Engineer: The target is an IPT/TIG domain of the human macrophage-stimulating protein receptor, and the site is a patch of beta strands with their neighboring loops. The binder is a helical minibinder of 82 residues.

Target sequence: PVLIAVQPLFGPRAGGTCLTLEGQSLSVGTSRAVLVNGTECLLARVSEGQLLCATPPGATVASVPLSLQVGGAQVPGSWTFQYR

Starting binder: SSPMSPRERRALRAFVALHAGQISMDEYDRRTDEEARRAVLRFIAEAGRLGFVVTRRWIRSYESPEEAARSLIEQVRRRRAQ

How do they meet?

Analyst: Every structure and outcome here comes from a predictive model, with no binding measurements behind it. The binder's first three helices gather around target residues Leu42 to Val46, and helix 3 also covers target Gly16 and Leu52 to Ala54.

Engineer: With the start as our working design, what happens with H19F, L41I, G48Y and I59G?

Analyst: Binder His19 rests on target Leu42 and Leu43, hydrogen bonding to the latter's backbone, while Leu41 covers target Ala44 and Leu52 to Ala54. Gly48 and Ile59 graze target Pro57 and Leu42, respectively. The mutant is predicted to bind far more weakly. It has no reliable placement, and no single mutation can be blamed.

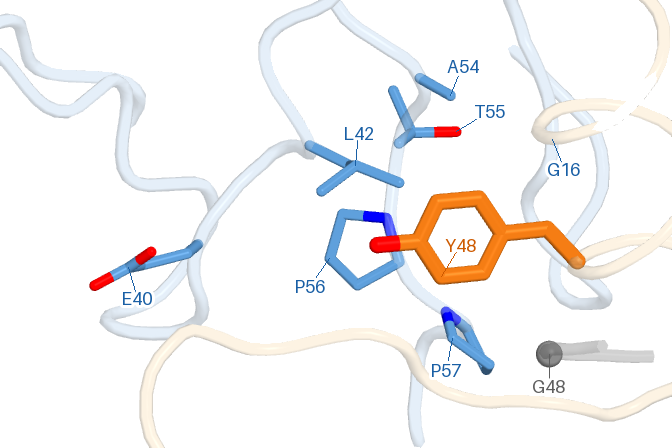
G48Y, with the old residue gray, the new one orange, and target residues including Gly16, Ala54 and Pro57 blue. In every panel, a dashed line is a polar contact in that particular model; the text follows the consensus of the predictions, so the two can differ.

Engineer: What about F15M, H19D, A47I and R60E?

Analyst: Binder Phe15, a turn from His19 on helix 1, lies against target Leu42, Leu43 and Ala44. The binder's Ala47 and Arg60 have no consistent contact. By the score, this mutant is far inferior. Its pose is uncertain, possibly because both helix 1 contact residues change together.

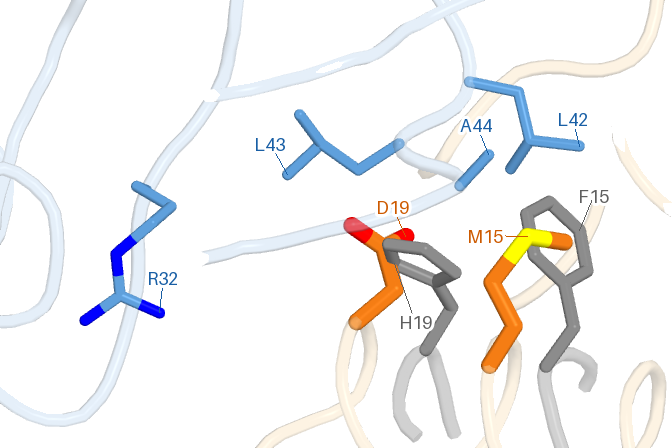
F15M and H19D beside target Arg32, Leu42, Leu43 and Ala44.

Engineer: And H19L alone, replacing the histidine that bonds to target Leu43?

Analyst: It is predicted to bind much more weakly, with no dependable pose. Leucine's side chain cannot hydrogen bond, which suggests that hydrophobic bulk alone is insufficient here, even against two leucines.

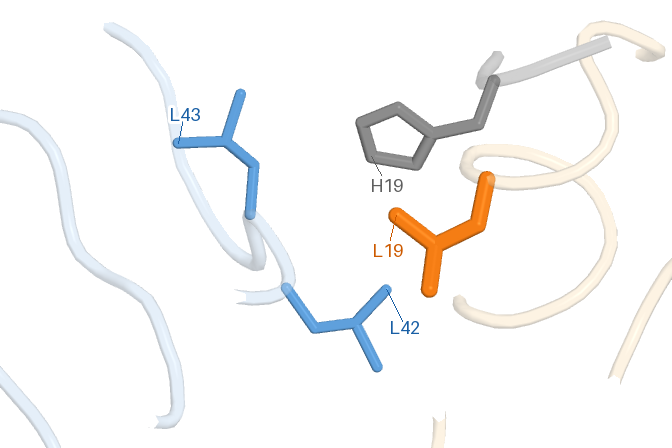
H19L with target Leu42 and Leu43.

Engineer: How do G48R, V53P, T55D and E67R fare?

Analyst: In a binder loop, Val53 leans on target Pro57 and Thr55 brushes target Leu42. Binder Gly48 only skims that proline, and Glu67 has no steady partner. The combination is far inferior by the score. Binder Arg48 reaches target Pro57, but Pro53 leaves it, and packing on target Leu43, Arg45 and Leu52 is lost elsewhere. The binder may be shifting as a whole.

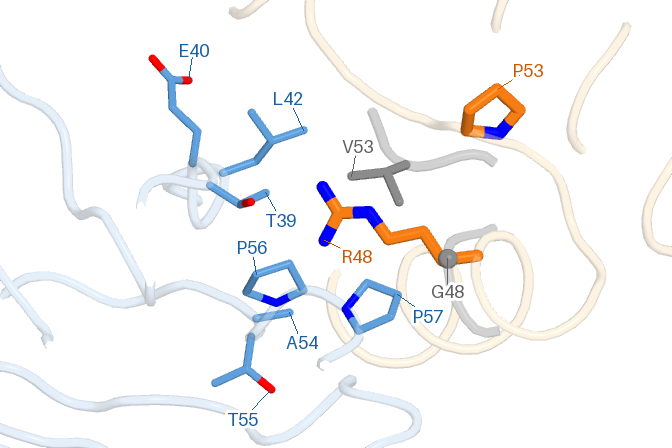
G48R and V53P near target Leu42, Ala54 and Pro57.

Engineer: What do D29N and R38D do?

Analyst: Asp29 on helix 2 hardly reaches target Val46, and Arg38 on helix 3 just brushes target Leu52. This mutant is predicted to bind far more tightly and becomes the working design. Binder Asn29 hydrogen bonds to the backbone of target Val46, and binder Arg49 to that of target Gly16. The new Asp38 sits near target Arg45, while binder Arg37 no longer crowds that like charge. An amide donor and better charge matching could both help, though their shares cannot be separated.

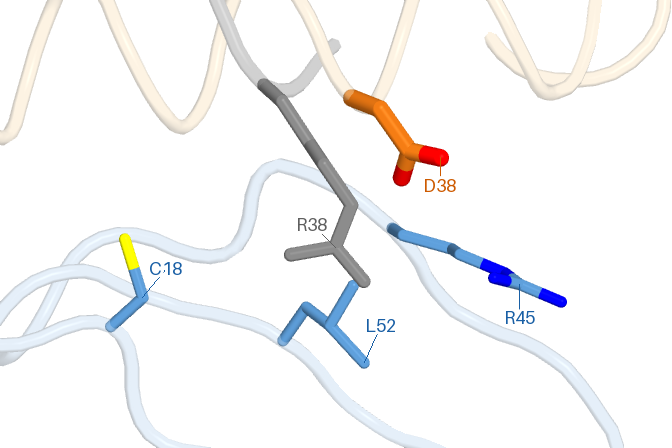
R38D with target Cys18, Arg45 and Leu52.

Engineer: Suppose we add F15Y, L18E, R37E and V54Y.

Analyst: Binder Phe15 covers target Leu42 to Ala44. The others touch lightly: Leu18 at target Leu43, Arg37 at target Ala44 and Arg45, and Val54 at target Leu42. The result is far inferior by the score, with no trustworthy pose. Any benefit from an acid near target Arg45 may be outweighed by the other mutations.

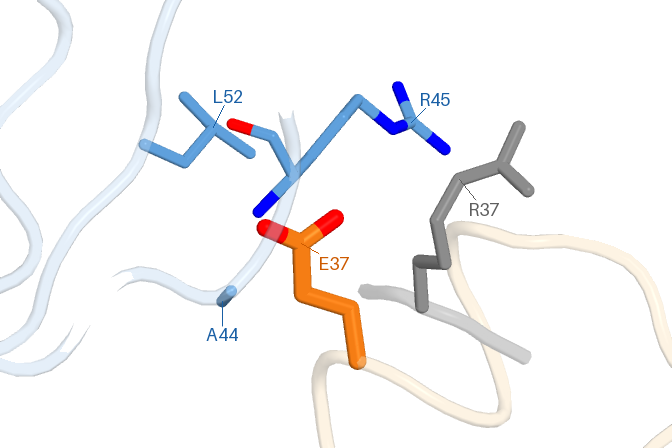
R37E alongside target Ala44, Arg45 and Leu52.

Engineer: What about Y28F?

Analyst: Tyr28 on helix 2 presses against target Ala44 and hydrogen bonds to its backbone. The mutant is predicted to bind much more weakly. The ring still packs, but the bond disappears, as do binder Glu34's salt bridge to target Arg45 and binder Phe15's contact with target Leu43. The hydroxyl probably helps align the wider interface.

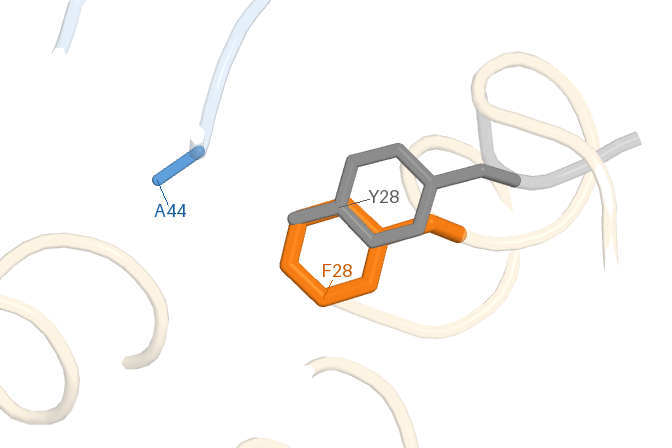
Y28F next to target Ala44.

Engineer: And N29Y, E34W, V53Y and T55M together?

Analyst: Binder Asn29 bonds to target Val46, Glu34 pairs with target Arg45, Val53 meets target Pro57, and Thr55 grazes target Leu42. By the score, the mutant is far inferior. It cannot be placed with confidence, plausibly because bulky aromatics replace two polar links.

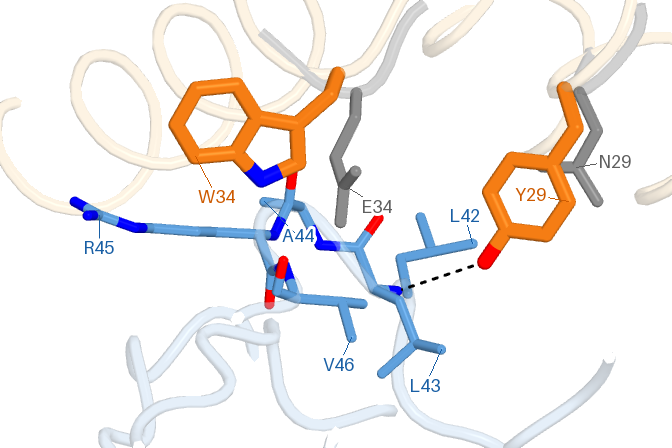
E34W and N29Y near target Leu42 to Val46, with the old binder overlaid on the new pose.

Engineer: How does L41A compare?

Analyst: In the working design, Leu41 on helix 3 nestles among target Cys18, Ala44, Leu52, Cys53 and Ala54. The mutant is predicted to bind more weakly. Of those partners, alanine keeps only Leu52. Binder Ile44 and Val53 pick up target Ala54 and Pro56, apparently too little to replace leucine's hydrophobic reach.

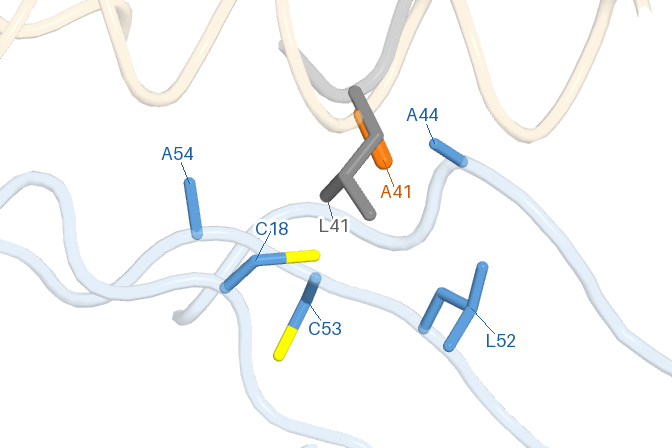
L41A among target Cys18, Ala44, Leu52, Cys53 and Ala54.

Engineer: And A45I, one helical turn along?

Analyst: Binder Ala45 sits against target Gly16. This mutant is far inferior by the score. Isoleucine adds contact with target Ala54, but binder Arg49 loses its bond to target Gly16, and binder Glu34 stops packing against target Arg45. A branched side chain likely prevents the close approach that alanine allows.

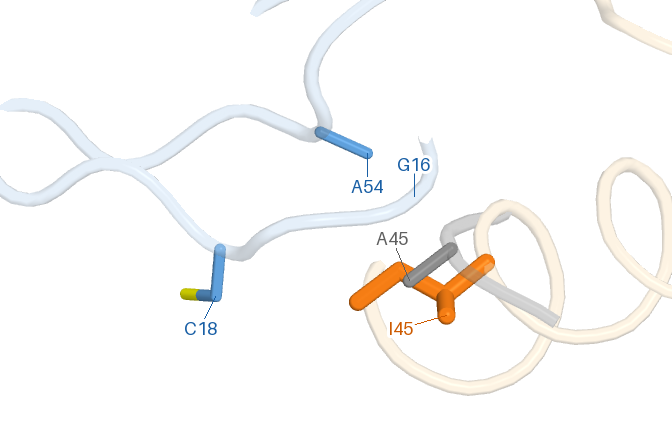
A45I facing target Gly16, Cys18 and Ala54.

Engineer: What does H19D do by itself?

Analyst: It replaces the ring that lies on target Leu42 and bonds to target Leu43. The mutant is predicted to bind far more weakly and has no reliable pose. Since neither leucine nor aspartate substitutes, histidine seems to supply a particular combination of shape and hydrogen bonding.

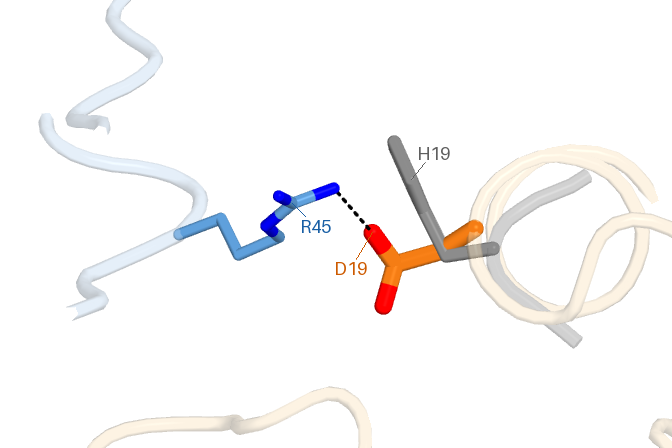
H19D and target Arg45, with the old binder overlaid on the new pose.

Engineer: What about M25E?

Analyst: Met25 on helix 2 rests on target Val46. The mutant is slightly superior by the score and becomes the working design. Glu25 keeps that contact and adds packing and a salt bridge with target Arg32. The charge pair probably helps, perhaps partly offset by binder Arg37 moving close to target Arg45 again.

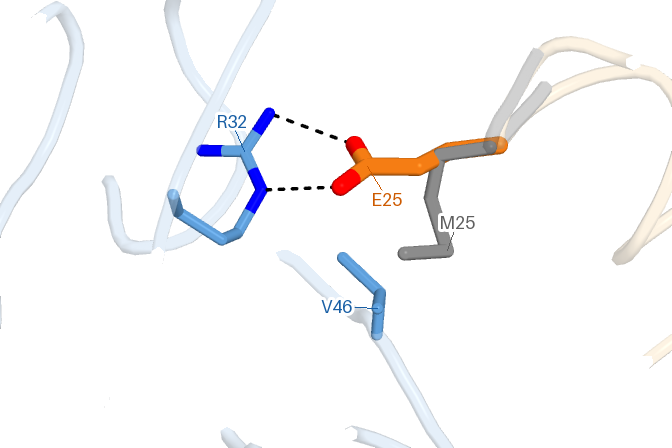
M25E with target Arg32 and Val46.

Engineer: How about N29W, where the binder's asparagine bonds to the backbone of target Val46?

Analyst: That mutant is predicted to bind much more weakly. Tryptophan packs against the valine without the bond. Binder Glu25 loses its packing on target Arg32 and Val46, and binder His19 its packing on target Leu43. Although binder Asp38 gains a salt bridge to target Arg45, a compact amide appears to suit position 29 better.

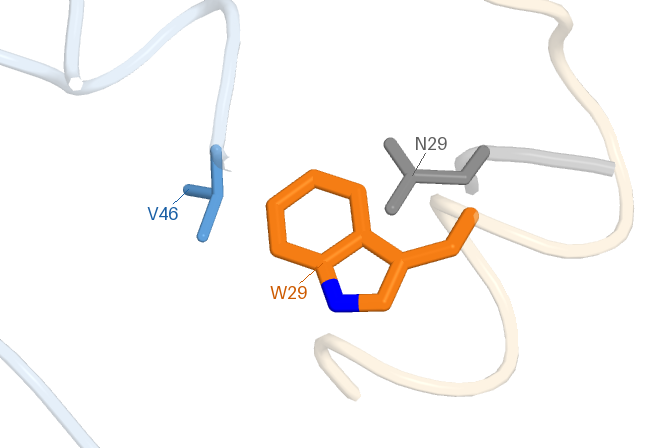
N29W beside target Val46.

Engineer: What happens with V16A, I44V, G48I and R57E?

Analyst: Binder Val16 and Arg57 make no lasting contact. On helix 3, Ile44 brushes target Ala54, and Gly48 now skims target Ala14. The mutant is predicted to bind more tightly, and all four mutations are kept. Ile48 spreads over target Gly15, Gly16, Ala54 and Pro57, while binder Val53 leaves that proline. The other mutated residues gain no contacts, so the new packing is the likeliest cause, though G48I is not isolated.

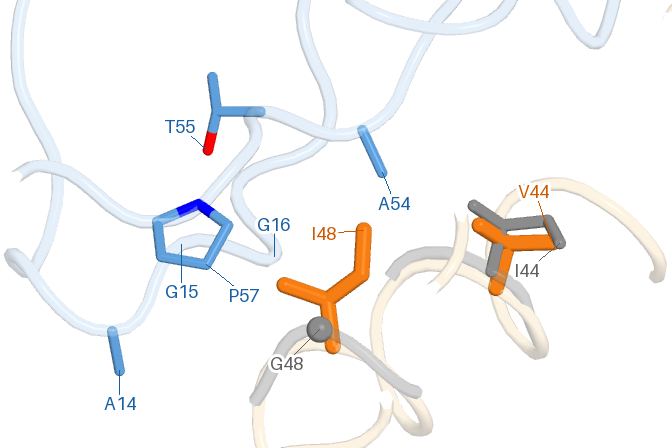
G48I and I44V near target Ala14, Gly15, Gly16, Ala54 and Pro57.

Engineer: Which design is best overall?

Analyst: That one, carrying V16A, M25E, D29N, R38D, I44V, G48I and R57E. It is far superior to the start by the score, and its interface is confidently predicted.

Final binder: SSPMSPRERRALRAFAALHAGQISEDEYNRRTDEEARDAVLRFVAEAIRLGFVVTREWIRSYESPEEAARSLIEQVRRRRAQ

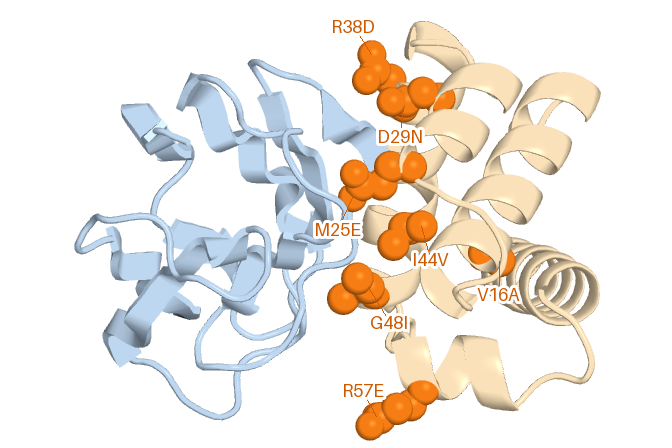
The final complex, with the target pale blue, the binder pale orange and side chains that differ from the start as orange spheres.

Engineer: So what does this target want from a binder?

Analyst: The predictions favor side chains that hydrogen bond to its backbone: binder His19, Tyr28, Asn29 and Arg49, reaching target Leu43, Ala44, Val46 and Gly16, respectively. Around them they favor hydrophobic residues sized to the space, with binder Phe15 over target Leu42 to Ala44, binder Leu41 on the strands, a small alanine at 45, and probably isoleucine at 48. Acids appear to suit the target's arginines, with binder Glu25 at Arg32, and binder Glu34 and Asp38 at Arg45. The predictions argue against giving up a backbone hydrogen bond for packing, shortening binder Leu41 to alanine, or adding bulk at binder positions 29 and 45.